Designing a minibinder for metallo-beta-lactamase domain-containing protein 1 from Archaea

Target sequence: MIQLDILAVGNLERDEEGNILEANSTSVLIRTPDRLIVVDPSTDYMKPMVKSSFRQIGVFPKDVDTVILTHAHRDHVENLRFYKNAKVYIHSGASEEIPGATVIDEDEFRVCDGVTMVHTPGHCPEECSVFVEADRRYVIAGDTIPLEDNFRKNVPPAISSDRDLALQSIKRVRKYADVVIPGHGFPFMADR

Starting binder: MPGKKSENIPVDDEDGIKEYDAKILAMTDENGKTTYRLFLFDDEGKPVEVPDDLKIDYSKLPFD

Modelled complex:
Amino acid sequence: MIQLDILAVGNLERDEEGNILEANSTSVLIRTPDRLIVVDPSTDYMKPMVKSSFRQIGVFPKDVDTVILTHAHRDHVENLRFYKNAKVYIHSGASEEIPGATVIDEDEFRVCDGVTMVHTPGHCPEECSVFVEADRRYVIAGDTIPLEDNFRKNVPPAISSDRDLALQSIKRVRKYADVVIPGHGFPFMADR
Amino acid sequence: MPGKKSENIPVDDEDGIKEYDAKILAMTDENGKTTYRLFLFDDEGKPVEVPDDLKIDYSKLPFD
């Protein structure tokens, strides 16, 4: 049985001119029979929330064996060193190197049974989503789908290296997901 | 099935009662079982740790 828990609910706040004032990614724990996987560590700013979440769930951060990075942007990766015992995965194409990370260069990479990294580029070249077969089909989308509105309105991320490719990636998520966990917000049902 | 709620919660600690803003996430599976997660913020909006002894009766809260 695979279980998902939210470690931190991300945010994205802008001023009246649209400039980013604050961005912290959502962080997700995936528990399988054999694995403890974190998708996107988020920021040092969110660390108190992440610590409380681990305590509420009853899992020790030191036992996390795997971290999956949806992409290399700072608001998703800054708290990485909190997970000292984890093997780290990231897709190829990031402009910024993540020291010690295992670089994946496959369209789909099965991390373990029921947990797959899927290349969903467009926001950036290395962007991945994590497809999870739990009680439902979950997608941890990172900035493939930064906000619910990107999904509902079929709009690419505001910052996109390739807007057409980003839209194709959203379509790929839509075909699979029952529940979407966006890069900077609460989980939502795909069919609502 | 995700649901969320925002609340202001008084917390009794060593220095008296402090009020925090809370976000509560409810996740209901296909069998109708619901799990809850609590996220707290101080009066400046910064994330803070949830005290170990804080108890919330989630069953009385409406969620979206």

All structures and binding effects here are computed predictions, not experimental findings.

1. Binder Met1 grazes target Arg136 and Met189, while binder Lys4 and Glu30 rest on target Phe186 and Arg136, respectively. Does M1K + K4G + E30R tighten or loosen the modelled complex? Prediction: It loosens it. Binder Lys1 meets target Met189 and binder Arg30 contacts target Asp135, but glycine leaves Phe186 barely covered, a plausible cost.

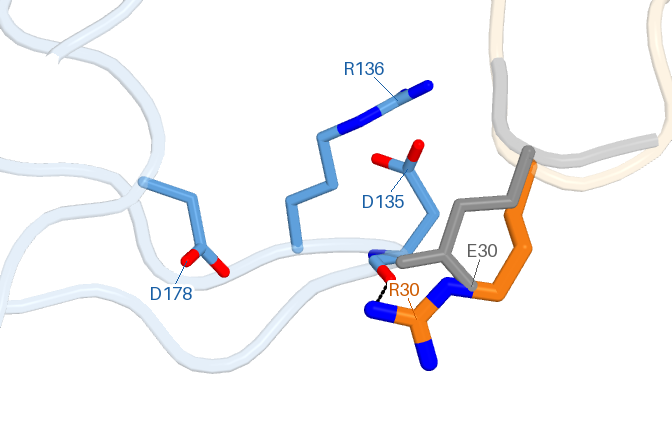
E30R near target Asp135, Arg136 and Asp178, with the old side chain gray, the new one orange and target residues blue. These views use one predicted model apiece and draw its polar contacts as dashes; the description keeps to bonds found in a majority of the models.

2. Binder Arg37 hydrogen-bonds to target Ser53, Gln56 and the Ile6 backbone; binder Pro47 lies against target Tyr45, Met46 and Met49. Is R37Q + P47D worse at binding than the starting design? Prediction: Yes, far worse. No reliable pose emerges. Aspartate probably suits that hydrophobic helix surface poorly, though either replacement could be responsible.

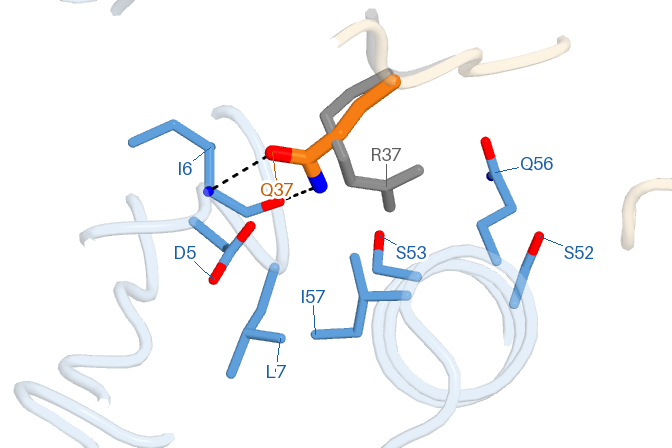
R37Q with target Ile6, Ser53, Gln56 and Ile57.

3. Binder Pro2 sits on target Pro187, Phe188 and Met189, and binder Lys4 and Lys23 both touch target Phe186. Would P2A + K4F + K23L disrupt binding? Prediction: Yes, severely. Binder Phe4 and Leu23 still reach Phe186, but Ala2 has no lasting contact, suggesting that alanine is too small for this loop.

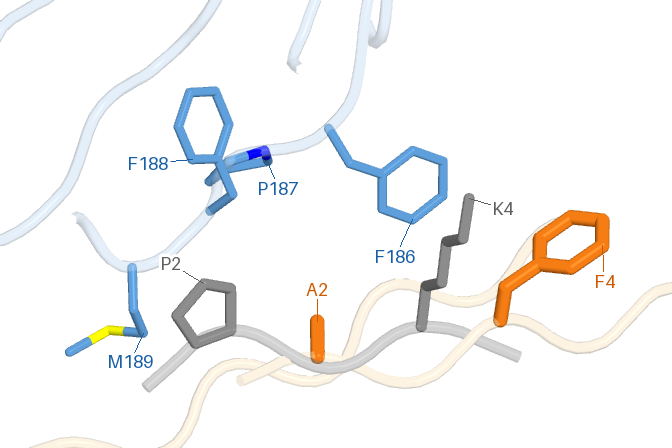
P2A and K4F beside target Phe186 through Met189.

4. Binder Lys23 touches target Phe186, and binder Leu25 nestles against target Ile6, Phe186 and Pro187. In choosing designs to keep, should we expect weaker binding from K23R + L25K? Prediction: Yes, much weaker. The model cannot place the binder confidently, perhaps because position 25 now brings a charge into a hydrophobic patch.

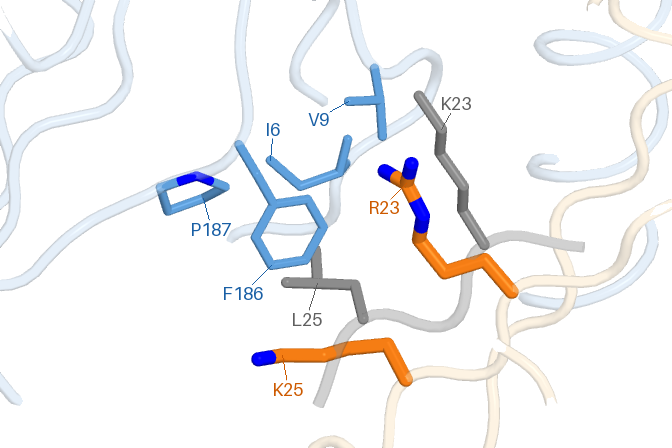
L25K and K23R with target Ile6, Val9, Phe186 and Pro187.

5. Binder Lys23, Asp29 and Lys46 contact target Phe186, Asp135 and Tyr45, respectively. Does K23P + D29S + K46I tighten or loosen the modelled complex? Prediction: It loosens it greatly. No dependable pose remains to explain why, although proline lacks a backbone NH and may distort the binder's second strand.

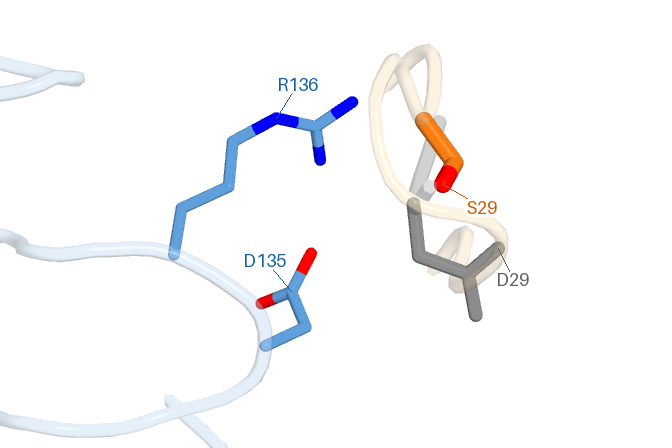
D29S, laid onto the earlier design's pose, near target Asp135 and Arg136.

6. Binder Met1 skims target Arg136 and Met189, and binder Leu25 covers the target's Ile6 patch. Is M1E + L25Y a worse binder than the best design so far? Prediction: Yes, it is worse. Binder Glu1 pairs with target Arg192, but binder Tyr25 trades target Ile6 and Pro187 for Val9, and both nearby binder lysines leave target Phe186. The ring may fit less well than leucine.

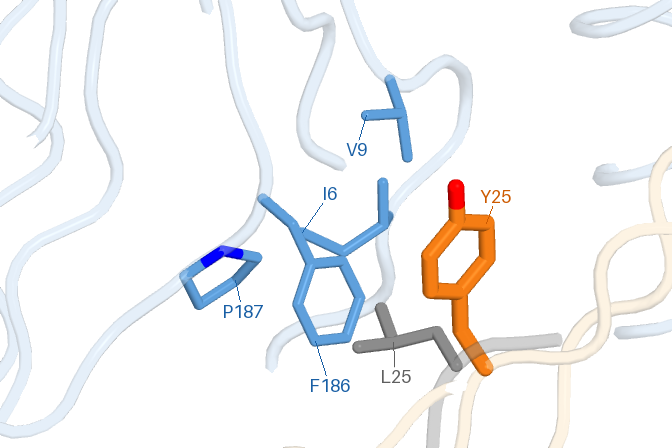
L25Y with target Ile6, Val9, Phe186 and Pro187.

7. Binder Lys4 leans on target Phe186, while binder Arg37, besides making hydrogen bonds, presses on target Ser53, Gln56 and Ile57. Would K4H + R37M disrupt binding? Prediction: No, it enhances binding, and this variant becomes the best design so far. Binder His4 keeps Phe186, and binder Met37 packs against Ser53 and Gln56 without the hydrogen bonds. Neutral side chains may be easier to bury here, but neither replacement can be credited alone.

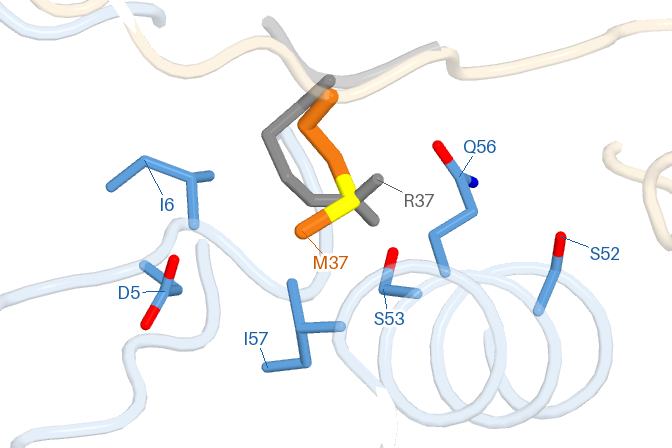
R37M with target Ile6, Ser53, Gln56 and Ile57.

8. Binder Glu30 now touches target Asp135 and Arg136; binder Asp15 and Asp64 have no steady partners. Should D15E + E30R + D64N bind less well than the best design so far? Prediction: No, about the same, so it is not kept. Binder Arg30 hydrogen-bonds to target Asp135 and forms a salt bridge with target Asp178, gains possibly offset by repulsion from Arg136. The other replacements stay off the interface.

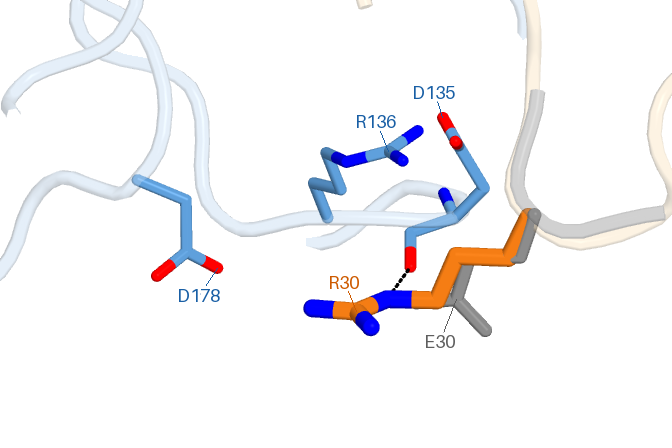
E30R with target Asp135, Arg136 and Asp178.

9. Binder Pro2 covers target Pro187 through Met189, and binder Asp52 forms a salt bridge with target Arg55. Does P2I + D52I tighten or loosen the modelled complex? Prediction: Neither, and it is set aside. Binder Ile2 keeps proline's contacts and adds target Val179, while binder Ile52 simply rests on Arg55. Hydrophobic bulk seems sufficient at position 2, and the salt bridge looks dispensable.

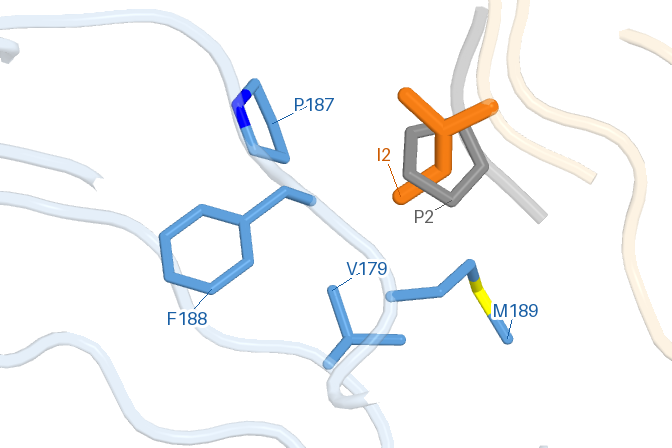
P2I with target Val179, Pro187, Phe188 and Met189.

10. Binder Leu25 spans target Ile6, Phe186 and Pro187; binder Glu49 touches target Pro48 and pairs with target Lys51 and Arg55. Is L25A + E49H worse at binding than the best design so far? Prediction: Yes, it is worse. Binder Ala25 retains only Phe186, and binder His49 loses both salt bridges. Either loss could matter.

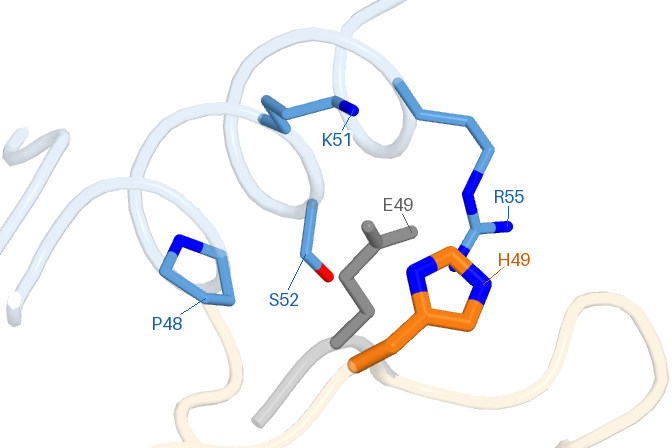
E49H with target Pro48, Lys51, Ser52 and Arg55.

11. Binder Pro2 lies on the target's Pro187 loop, and binder Met27 brushes target Tyr138 and Pro187. Would P2S + M27W disrupt binding? Prediction: Yes, badly. Binder Trp27 hydrogen-bonds to Tyr138, but binder Ser2 loses its hold on the loop. As with alanine, a small side chain here is the likely problem.

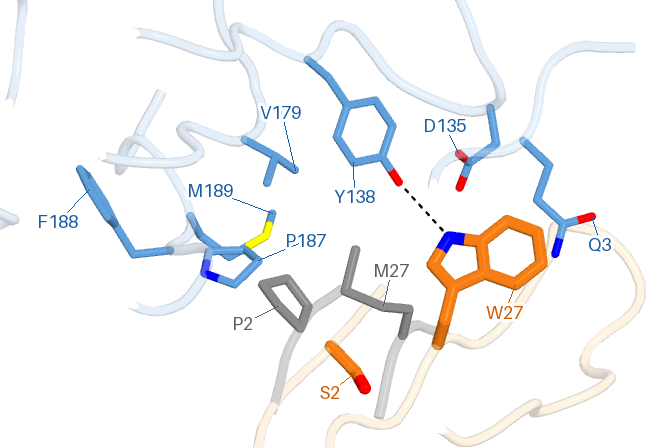
P2S and M27W with target Tyr138, Pro187, Phe188 and Met189.

12. Binder Val48 only grazes target Pro48, and binder Asp52 pairs with target Arg55. Should we expect V48I + D52E to bind worse than the best design so far? Prediction: No, about equally, so nothing is carried forward. Binder Ile48 remains peripheral, and binder Glu52 touches Arg55 without a salt bridge, again suggesting that this pairing contributes little.

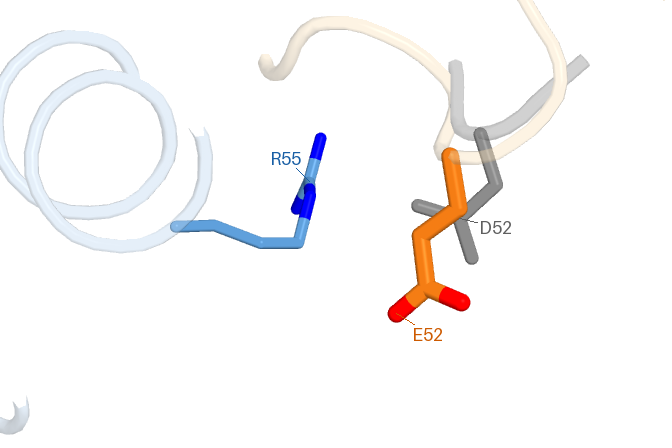
D52E beside target Arg55.

13. Binder Leu25 occupies its hydrophobic patch, binder Thr28 makes a backbone hydrogen bond to target Arg136, and binder Pro47 sits on target Tyr45, Met46 and Met49. Does L25Y + T28I + P47W tighten or loosen the modelled complex? Prediction: It loosens it markedly. Binder Tyr25 keeps leucine's partners, but the pose shifts, binder Ile28 loses the hydrogen bond, and binder Trp47 leaves Tyr45 and Met46. The added bulk may push the binder out of place.

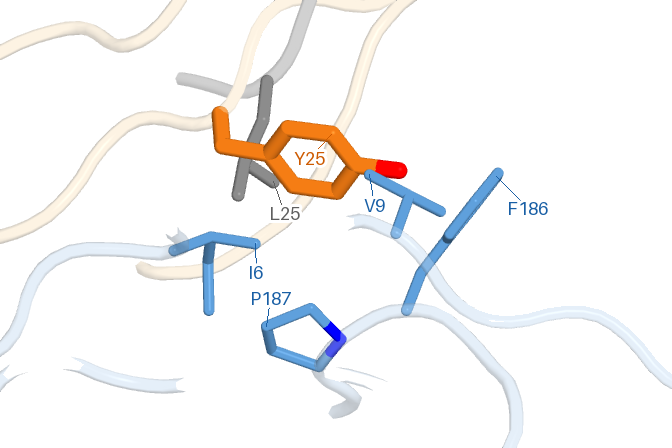
L25Y among target Ile6, Val9, Phe186 and Pro187.

14. Binder Leu25 contacts target Ile6, Phe186 and Pro187, while binder Thr35 skims target Gln3. Is L25G + T35V a worse binder than the best design so far? Prediction: Yes, far worse. Binder Val35 is as marginal as threonine, whereas binder Gly25 scarcely reaches Phe186, and the backbone bond to target Arg136 disappears. Glycine probably empties the patch and destabilizes the strand.

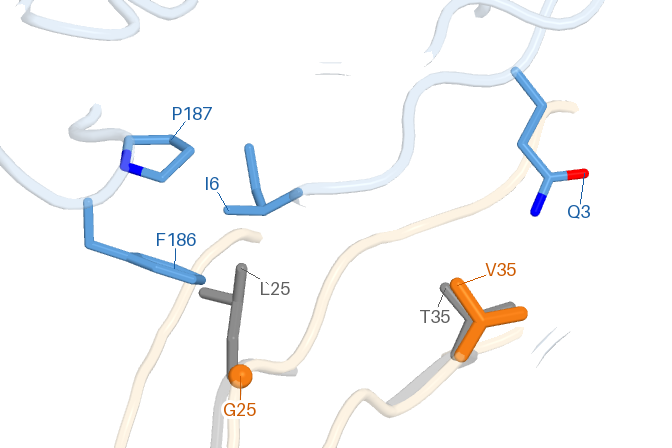
L25G and T35V with target Gln3, Ile6, Phe186 and Pro187.

15. Binder Glu30 rests on target Asp135 and Arg136, and binder Leu40 brushes target Met49. Would E30R + L40V disrupt binding? Prediction: No, binding looks undisturbed, and the best design so far stays. Binder Val40 loses only a marginal contact. Binder Arg30 again hydrogen-bonds to Asp135 while crowding the like charge of Arg136, effects that may cancel.

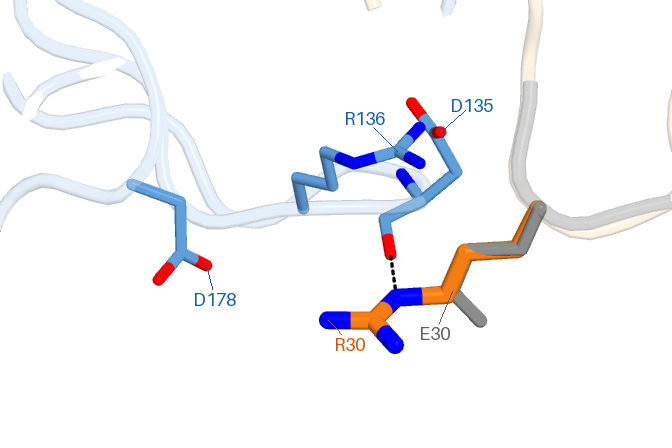
E30R near target Asp135, Arg136 and Asp178.

16. Binder Leu25 covers the target's Ile6 patch, binder Met37 meets target Ser53 and Gln56, and binder Glu49 pairs with target Lys51 and Arg55. Should L25P + M37F + E49K bind worse than the best design so far? Prediction: Yes, much worse. No credible pose is found. Proline in a strand, a rigid ring replacing methionine, and lysine facing positive charges are all possible causes.

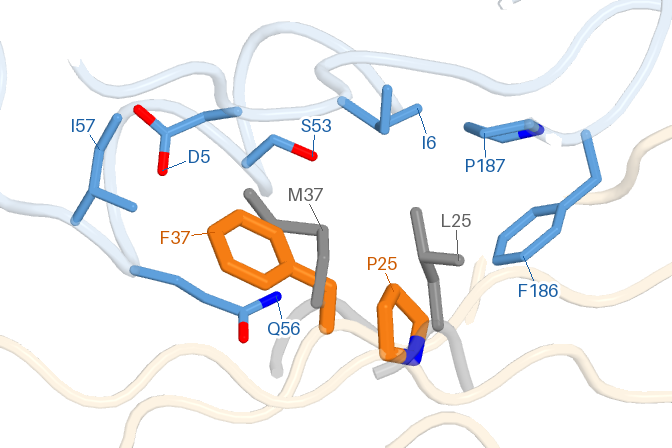
M37F and L25P with target Ile6, Ser53, Gln56, Phe186 and Pro187.

17. Binder Asn8 has no steady partner, binder Glu30 touches target Asp135 and Arg136, and binder Phe39 packs against target Ile6, Ala8, Val9 and Met49. Does N8K + E30K + F39Y tighten or loosen the modelled complex? Prediction: It tightens it, and the variant is kept. Binder Tyr39 retains all but Ala8 and hydrogen-bonds to the Ile6 backbone, as binder Arg37 once did. Binder Lys30 adds a backbone hydrogen bond to Asp135, while binder Lys8 stays clear. Tyrosine's hydroxyl plausibly helps, but its effect is not isolated.

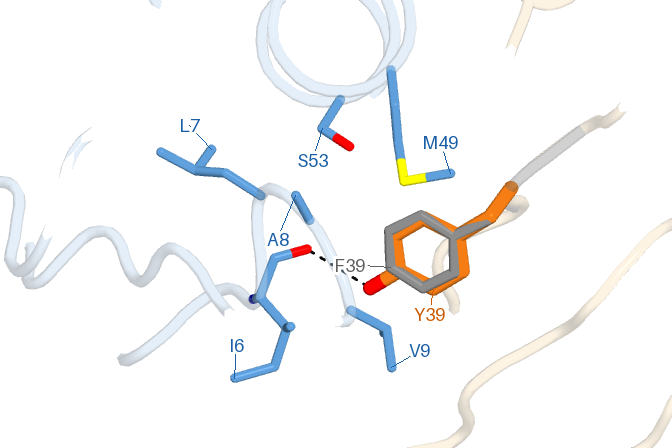
F39Y with target Ile6, Ala8, Val9 and Met49.

The best design overall carries K4H + N8K + E30K + R37M + F39Y. It is predicted to bind far better than the start, with a confidently modelled interface.

Final binder: MPGHKSEKIPVDDEDGIKEYDAKILAMTDKNGKTTYMLYLFDDEGKPVEVPDDLKIDYSKLPFD

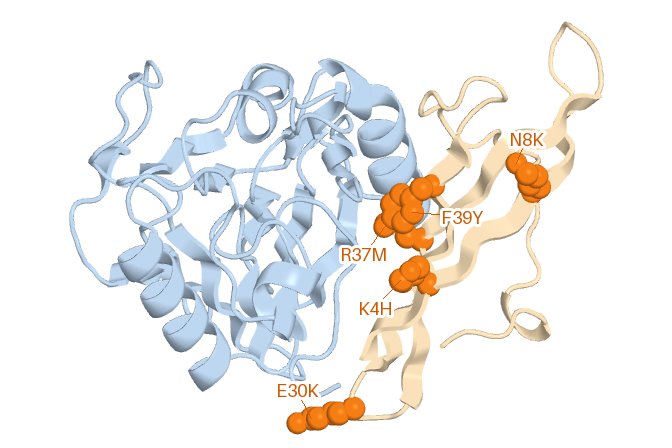
The final complex, with the target pale blue, the binder pale orange and side chains that differ from the start as orange spheres.

The predictions favor well-fitted hydrophobic packing. Target Ile6, Phe186 and Pro187 want leucine at binder position 25, since every variant replacing it fares worse. The target's Pro187 to Met189 loop takes proline or isoleucine at binder position 2, and the Tyr45, Met46 and Met49 surface suits binder Pro47. Binder His4 and Lys23 flank target Phe186, binder Met37 lies along target Ser53 and Gln56, and binder Tyr39 combines packing with a hydrogen bond to the target's Ile6 backbone.

At the edges, the predictions favor keeping binder Glu49 opposite target Lys51 and Arg55 and preserving the backbone hydrogen bonds from binder positions 28, 30, 38 and 50. Binder positions 30 and 52 tolerate different side chains. The changes to avoid are small residues at binder positions 2 and 25, charge or large rings at 25 and 47, and proline within the second strand, though these lessons all come from combined replacements.